# Antibody mutations at the surface of a stress-response A/B barrel protein

The target is a stress-response A/B barrel domain-containing protein from Pseudomonadota.

Target sequence: MIQHLCLINFKSELDATTQQKVIDAYNKLPELIPGIKSFKCGMDLQLLEGNYHFGIVAEFENEEAFKAYSVHPAQAEVIFPVVGDLMAGYATAQFAL

Starting antibody Fv, with each chain numbered sequentially: VH: QVQLQESGPGLVKPSETLSLTCTVSGFSIKFNFWHWVRQAPGKGLEWLGVIAFDGAALYNTPFTSRLTISVDTSKNQFSLKLSSVTAADTAVYYCARLVGSYFAHWGQGTLVTVSS VL: EIVLTQSPDFQSVTPKEKVTITCRASQSVGSYLHWYQQKPDQSPKLLIKHASTLESGIPSRFSGSGSGTDFTLTINSLEAEDAATYYCQQGYSALTTFGQGTKLEIK

Modelled complex:
Amino acid sequence: MIQHLCLINFKSELDATTQQKVIDAYNKLPELIPGIKSFKCGMDLQLLEGNYHFGIVAEFENEEAFKAYSVHPAQAEVIFPVVGDLMAGYATAQFAL
Amino acid sequence: QVQLQESGPGLVKPSETLSLTCTVSGFSIKFNFWHWVRQAPGKGLEWLGVIAFDGAALYNTPFTSRLTISVDTSKNQFSLKLSSVTAADTAVYYCARLVGSYFAHWGQGTLVTVSS
Amino acid sequence: EIVLTQSPDFQSVTPKEKVTITCRASQSVGSYLHWYQQKPDQSPKLLIKHASTLESGIPSRFSGSGSGTDFTLTINSLEAEDAATYYCQQGYSALTTFGQGTKLEIK
């Protein structure tokens, strides 16, 4: 099992409608990309100073499944149109359980 | 306007490594997916693999042991290395940019001949 | 691996005829099926995206239809310049694939 974390910062504060569009776009990926064992995402709650703005937690059976996810056409078709112009940066980590 | 241009040696000896570079102009290589596709003379299109700007890569199954795709964001380039080539690797090699799930932008292609 | 099988492999055609090319996928690809035209010594050119959406600058005589596993490219009134090889491509899987190609020649 491979756990994948992705944390995203946006260029500016997102209004509620835009936040929901980002959430909805990411939640389409489990329907479009085979090999995702679990997938959760959401806006950061601002509980600590300096947090990223958005988080994704996903689980894959193996490294091959994660690699296929990371380059899958759905990333460009579904995510980039919604998130691409909003994103300031991101950080990721993958680890085994 | 997005332009892709393949470059590298047109002749490679058997058992050696085929090495090509695609130079991207008119568009940043960041936040995109970059592909290599080849076509043997008189044959169809064969997808080789993809790389994202952050180094995540996936290769077509027959090539997983011989193919490496790499990206150099500072030069706005991505590259292909195919090791242990044979005459069967003679082909026109294309670099291409994925837009959504389809290839809207292609290089002009470069013929690589594998011959003694 | 998702295999795309085109039919026919080759067709000799007369100008102004209606031409139909099919592409069958070994498993459903939804609407993530795209069509390309390739003329001799040229790079492939995108014609149709998402099964039926015509790419900008492509003549309206080209159209596409289908979803799931069965797809069709139609040239409604063939012109001499349409002599080329046509490929389908699926973008449903990260392991994208092409059909074997359909060559059209002018009689």

All structures and binding outcomes described here come from computation, not from measurement.

## Heavy-chain loops around target Val71

The first variant carries heavy-chain A56V+A57S in CDR-H2. What the two alanines touch is unknown, because the starting antibody cannot be placed reliably on the target. The pair is predicted to boost binding greatly and becomes the baseline, the design on which further mutations are made. Heavy-chain Val56 rests against target Lys67, Ser70 and Val71, while heavy-chain Ser57 only grazes target Lys67. Valine's extra methyl groups plausibly supply useful nonpolar surface, though neither mutation is tested alone.

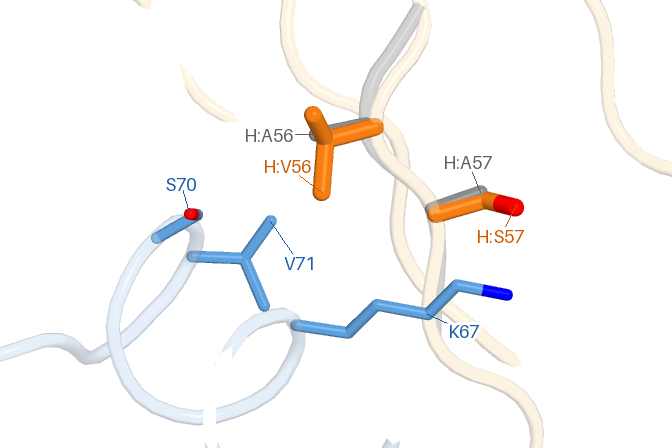
Heavy-chain A56V+A57S, with old side chains in gray, new ones in orange, and target Lys67, Ser70 and Val71 in blue. These views use one predicted model apiece and draw its polar contacts as dashes; some don't hold up in repeat predictions, and the text doesn't count them.

Heavy-chain F33D+L98E replaces a CDR-H1 phenylalanine lying against target Ser70, Val71, Gln75, Ala76 and Phe80, and a CDR-H3 leucine resting on target Pro73. This is predicted to impair binding, so the baseline stands. The aspartate keeps just a faint contact with target Val71, and the glutamate with Pro73. Carboxylates are costly to pull out of water, and this largely nonpolar surface probably offers little in return.

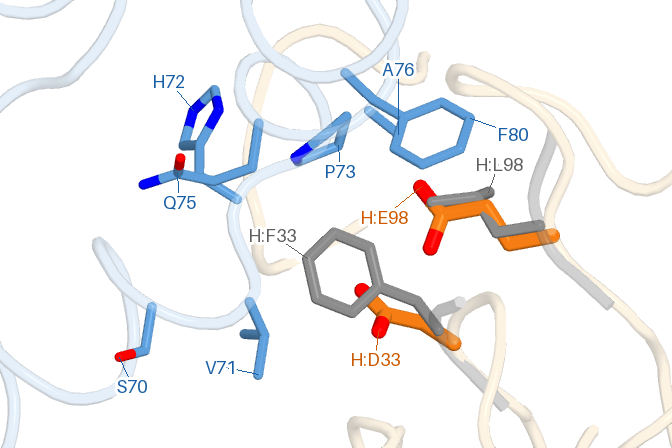
Heavy-chain F33D+L98E beside target Val71, Pro73, Ala76 and Phe80.

## The loops facing target Pro73 and Glu77

Next comes heavy-chain S101T + light-chain S93T. The heavy-chain serine, in CDR-H3, sits against target Glu77 and hydrogen-bonds to it, partly through backbone; the light-chain serine, in CDR-L3, brushes target His72 and Pro73. The variant is predicted to be severely damaging and is dropped. No reliable bound arrangement emerges, so contacts cannot explain why two added methyl groups cost so much.

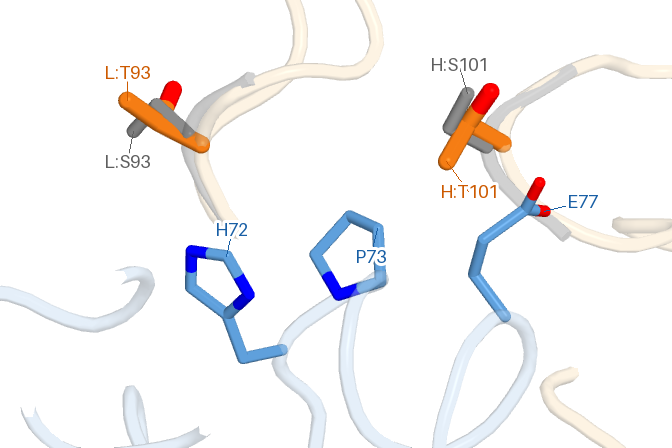
Heavy-chain S101T + light-chain S93T, with target His72, Pro73 and Glu77.

Heavy-chain A104G + light-chain T96L alters CDR-H3 and CDR-L3 residues that have no consistent contact with the target. Predicted to stabilize the complex, both mutations join the baseline. The glycine still makes no lasting contact, and the leucine just reaches target Pro73. That hardly explains the gain, which may come indirectly from loop shape.

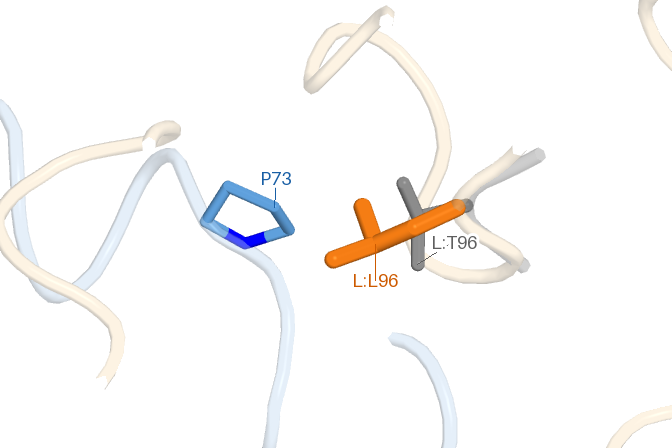
Light-chain T96L near target Pro73.

In heavy-chain G100Y + light-chain Y32R, the original CDR-H3 glycine skims target Pro73, Ala76 and Glu77, and the original CDR-L1 tyrosine leans on that glutamate. The change is predicted to diminish binding sharply and is not kept. Heavy-chain Tyr100 meets target Glu77, and light-chain Arg32 forms a salt bridge with it. However, light-chain His50 loses its hydrogen bond and packing there, and heavy-chain Ser101 shifts its packing to target Pro73. A large ring in place of glycine may disrupt more than the salt bridge repays.

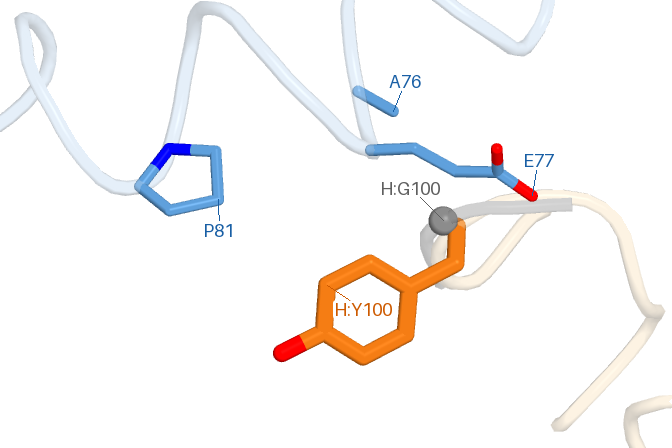
Heavy-chain G100Y with target Ala76, Glu77 and Pro81.

## CDR-H1, CDR-H3 and the neighboring light-chain loops

Heavy-chain F33Y+S101T adds a hydroxyl to the ring spanning target Val71, Ala76 and Phe80, and a methyl to the serine bonded to target Glu77. Together they are predicted to destabilize the complex markedly, and the baseline holds. The tyrosine hydrogen-bonds to the backbone of target Ser70 but no longer packs against Phe80. The threonine lies on target Pro73, without the bonds to Glu77. Either loss could be responsible.

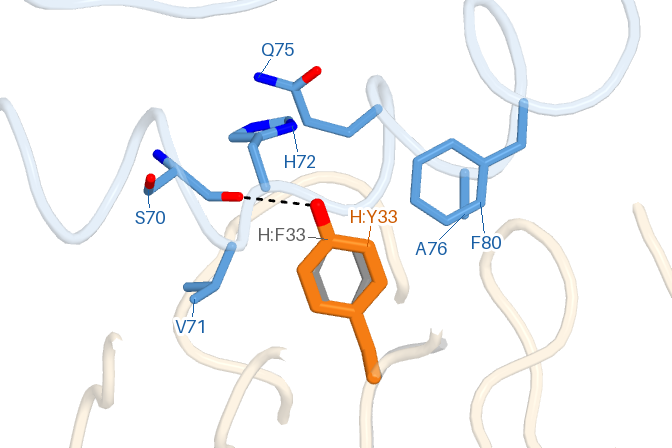
Heavy-chain F33Y among target Ser70, Val71, Ala76 and Phe80.

Heavy-chain F33L+S101R changes the same two residues, the ring on the target's Val71 patch and the serine at its Glu77. This combination is predicted to improve binding and becomes the baseline. The leucine retains target Val71, Ala76 and Phe80, while the arginine runs along target Pro73 and Ala74 and forms a salt bridge with Glu77. Elsewhere, heavy-chain Phe31 gains target Gly84, and heavy-chain Asp54 trades a hydrogen bond to target Tyr90 for packing. Light-chain Tyr32 and His50 loosen their hold on target Glu77. A compact hydrophobic group and a complementary charge both seem suitable, but their contributions cannot be separated.

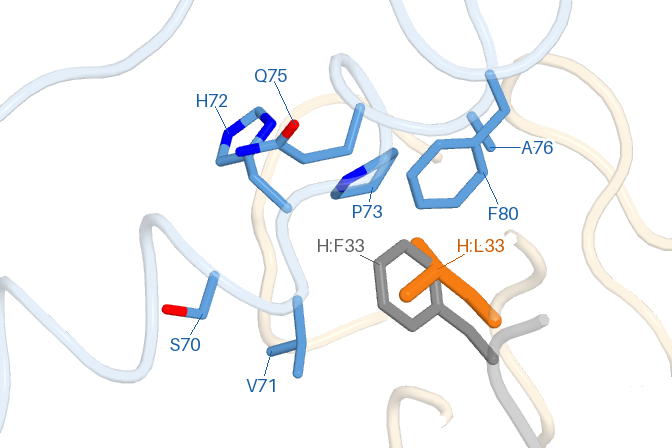
Heavy-chain F33L with target Val71, Ala76 and Phe80.

Heavy-chain L33V + light-chain Y32R shortens the leucine on target Val71, Ala76 and Phe80, and replaces a tyrosine that now only grazes target Leu32 and Glu77. It is predicted to be damaging and is set aside. The arginine pairs with target Glu77, but the valine loses target Ala76, suggesting that it is too short to cover the patch.

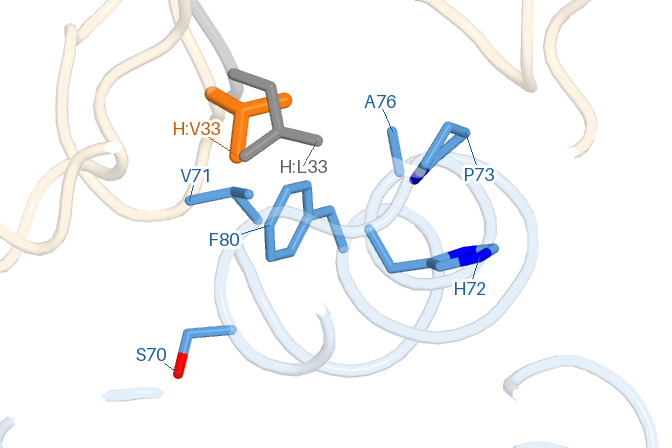
Heavy-chain L33V beside target Val71, Ala76 and Phe80.

Light-chain Y32T+Y92R replaces that same lightly engaged tyrosine and another in CDR-L3, which has a backbone hydrogen bond with target His72. The pair is predicted to diminish binding, leaving the baseline unchanged. The bond survives with arginine, while the threonine has no lasting target contact. These small differences explain little; the rings may also help support their loops.

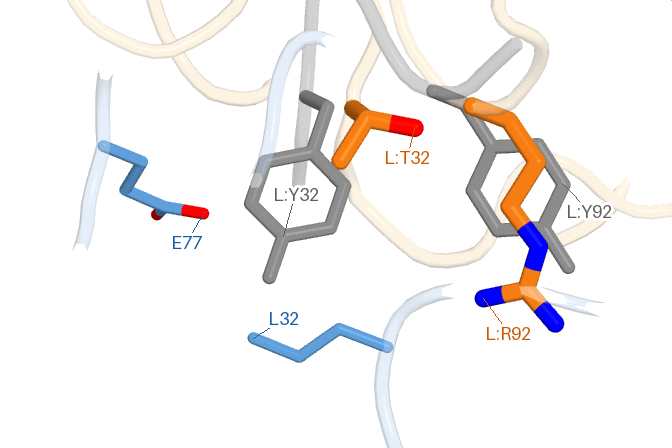
Light-chain Y32T+Y92R, with target Leu32 and Glu77.

Heavy-chain R101S + light-chain Y32R removes the arginine lying across target Pro73, Ala74 and Glu77, and puts one where tyrosine brushes target Leu32 and Glu77. The exchange is predicted to be tolerated, with binding about level, and is not adopted. Heavy-chain Ser101 only skims target Pro73, and heavy-chain Asp54 loses its packing on target Tyr90, but light-chain Arg32 takes over the salt bridge. Apparently either chain can supply the positive partner for target Glu77.

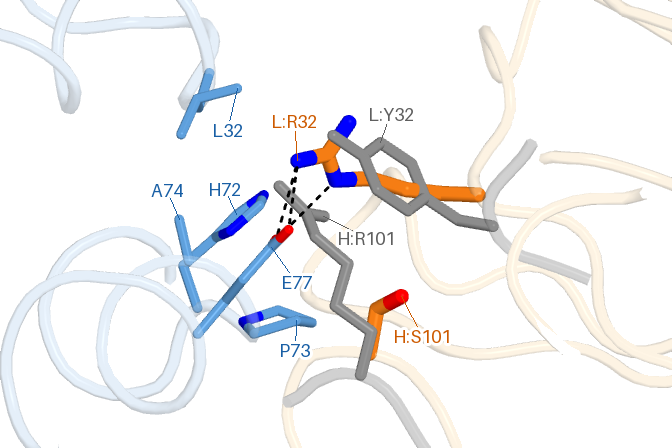
Heavy-chain R101S + light-chain Y32R around target Pro73, Ala74 and Glu77.

## From the target's Phe80 edge to Pro73

Heavy-chain F31N+L33F changes two CDR-H1 residues: the phenylalanine covering target Gly84 and Met87, and the leucine on target Val71, Ala76 and Phe80. It is predicted to impair binding severely and is discarded. Heavy-chain Phe33 recovers its earlier contacts and heavy-chain Asp54 its hydrogen bond to target Tyr90, but the asparagine makes only glancing contact with target Phe80, Gly84 and Met87. Since earlier baselines accommodate heavy-chain Phe33, losing the ring at position 31 is the likelier main cost.

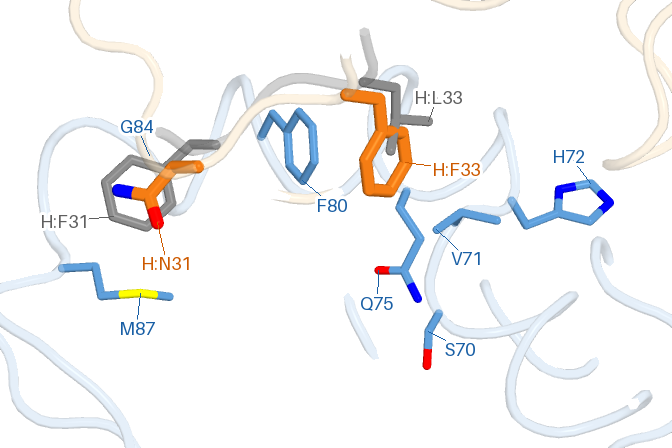
Heavy-chain F31N+L33F with target Val71, Phe80, Gly84 and Met87.

Heavy-chain N32I + light-chain G91N replaces a CDR-H1 asparagine that just reaches target Phe80 and a CDR-L3 glycine that just reaches target Pro73. The baseline stays, as the variant is predicted to destabilize the complex strongly. Light-chain Asn91 and Tyr92 gain packing on target Pro73 and Pro34, respectively. Meanwhile the isoleucine finds no stable partner, and heavy-chain Asp54 stops packing against target Tyr90. The original residues may matter more for loop conformation than for direct contact.

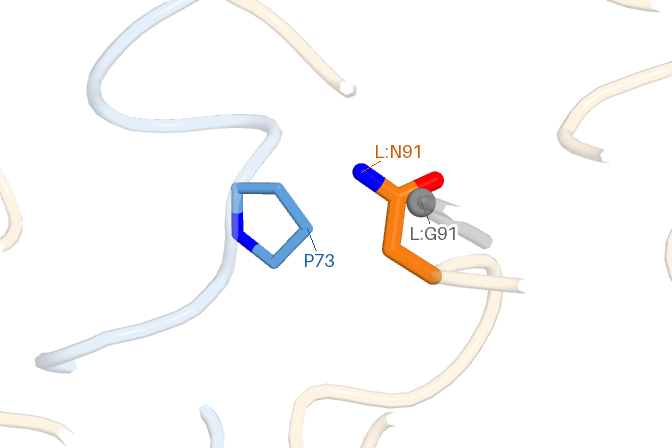
Light-chain G91N next to target Pro73.

In heavy-chain L98V + light-chain G91I, both original residues face target Pro73, the leucine closely and the glycine faintly. The mutations are predicted to diminish binding and are not retained. The isoleucine settles on the proline, but the valine leaves it and merely brushes target Ala76, and heavy-chain Arg101 loses target Ala74. Bulk from the light chain seems a poor substitute for the leucine's reach.

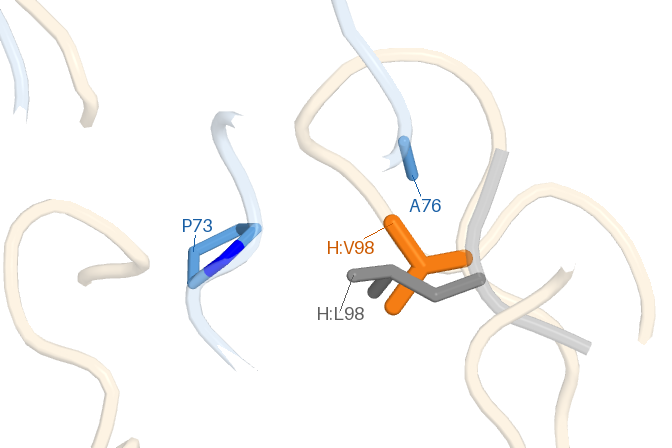
Heavy-chain L98V with target Pro73 and Ala76.

## Along the target from Ser70 to Phe80

Heavy-chain L33Y + light-chain S52D alters the leucine on target Val71, Ala76 and Phe80, along with a CDR-L2 serine that has no regular target contact. The result is predicted to be highly damaging and is dropped. The aspartate remains unengaged. The tyrosine bonds to the backbone of target Ser70 and lies against Val71 and Gln75, giving up Ala76 and Phe80. Heavy-chain Leu98 picks up target Ala76, and heavy-chain Phe31 exchanges target Gly84 for Tyr90, which suggests that the longer side chain displaces CDR-H1.

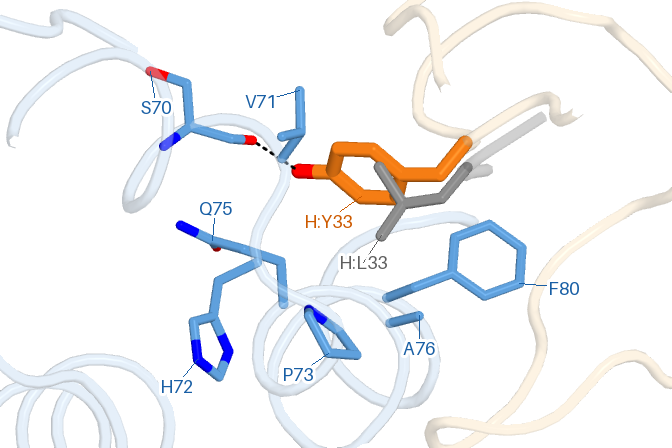
Heavy-chain L33Y beside target Ser70, Val71, Gln75 and Phe80.

Heavy-chain L98W+R101F puts aromatic rings in place of the leucine on target Pro73 and the arginine across target Pro73, Ala74 and Glu77. This is predicted to impair binding greatly, and neither is kept. Both rings keep their predecessors' packing partners, but the salt bridge disappears. Covering the glutamate without balancing its charge is probably costly, and tryptophan may add crowding.

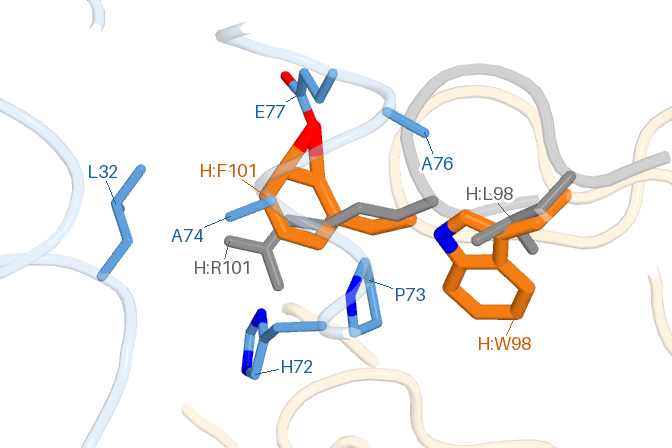
Heavy-chain L98W+R101F with target Pro73, Ala74 and Glu77.

Heavy-chain L33Y + light-chain A94P changes the leucine on the target's Val71 patch and a CDR-L3 alanine set against target Ala68 and His72. Predicted to destabilize the complex substantially, it leaves the baseline in place. The tyrosine keeps the leucine's partners and bonds to the backbone of target Ser70, while the proline adds target Pro73. Yet heavy-chain Phe31 loses target Gly84, heavy-chain Val56 loses target Val71, and light-chain Tyr92 loses its bond to target His72. The local gains appear to unseat neighboring residues.

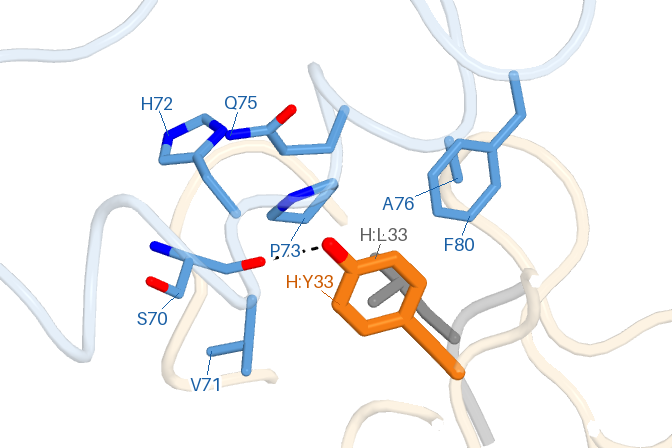
Heavy-chain L33Y among target Ser70, Val71, Ala76 and Phe80.

Heavy-chain L33Y+R101Q replaces the leucine on that patch and the arginine paired with target Glu77. It is predicted to diminish binding steeply and is not carried forward. The tyrosine again bonds to the backbone of target Ser70, and heavy-chain Phe31 again loses target Gly84. The neutral glutamine packs only against target Pro73. Hydrogen bonds return from heavy-chain Asp54 to target Tyr90 and from light-chain His50 to target Glu77, but they seem insufficient to offset a disturbed CDR-H1 and a missing salt bridge.

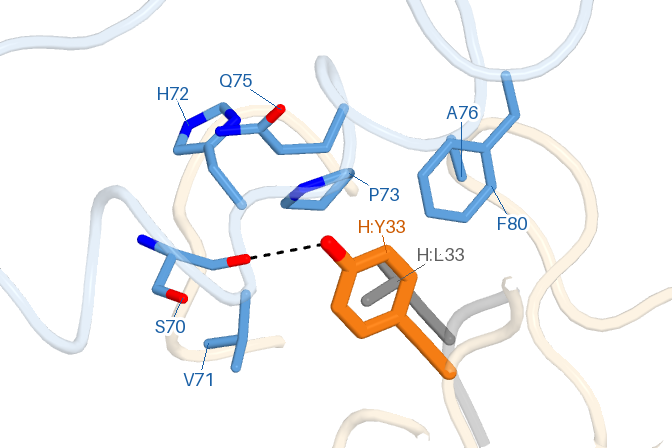
Heavy-chain L33Y with target Ser70, Gln75, Ala76 and Phe80.

## The whole interface

The best design carries heavy-chain F33L+A56V+A57S+S101R+A104G and light-chain T96L. Together these are predicted to improve binding greatly over the start, with a confidently modelled interface.

Final sequence: VH: QVQLQESGPGLVKPSETLSLTCTVSGFSIKFNLWHWVRQAPGKGLEWLGVIAFDGVSLYNTPFTSRLTISVDTSKNQFSLKLSSVTAADTAVYYCARLVGRYFGHWGQGTLVTVSS VL: EIVLTQSPDFQSVTPKEKVTITCRASQSVGSYLHWYQQKPDQSPKLLIKHASTLESGIPSRFSGSGSGTDFTLTINSLEAEDAATYYCQQGYSALLTFGQGTKLEIK

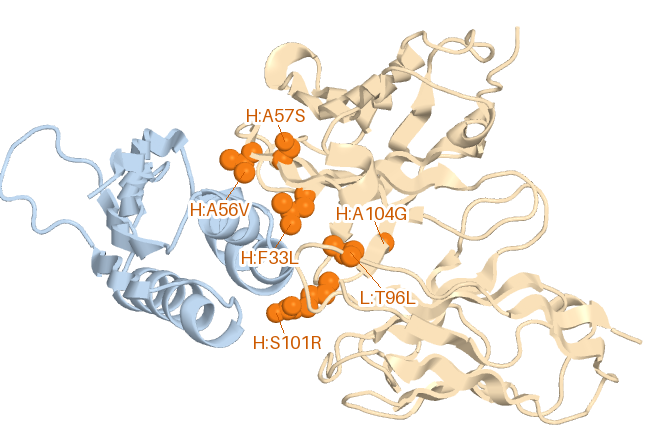
The final complex, with the target in pale blue, the antibody in pale orange and side chains that differ from the start as orange spheres.

The predictions favor moderately sized nonpolar side chains at the center of the site. Heavy-chain Leu33 covers target Val71, Ala76 and Phe80; heavy-chain Val50, Val56 and Leu58 also gather around target Val71; and heavy-chain Leu98 meets target Pro73. Toward one edge, the ring of heavy-chain Phe31 covers target Gly84 and Met87, while heavy-chain Phe53 and Asp54 meet target Tyr90. Light-chain Tyr92 and the small Ala94 hold target His72. For target Glu77, the predictions favor an arginine partner, at heavy-chain 101 or, about equally, at light-chain 32.

They disfavor acidic or shortened side chains at heavy-chain 33 and 98, tyrosine at heavy-chain 33, loss of the ring at heavy-chain 31, and threonine, phenylalanine or glutamine at heavy-chain 101. Replacing the glycines at heavy-chain 100 and light-chain 91 also fares poorly. Because every mutation comes paired with another, each of these preferences is an inference. Across the variants, a new hydrogen bond or salt bridge does not ensure better predicted binding, particularly when the surrounding packing gives way.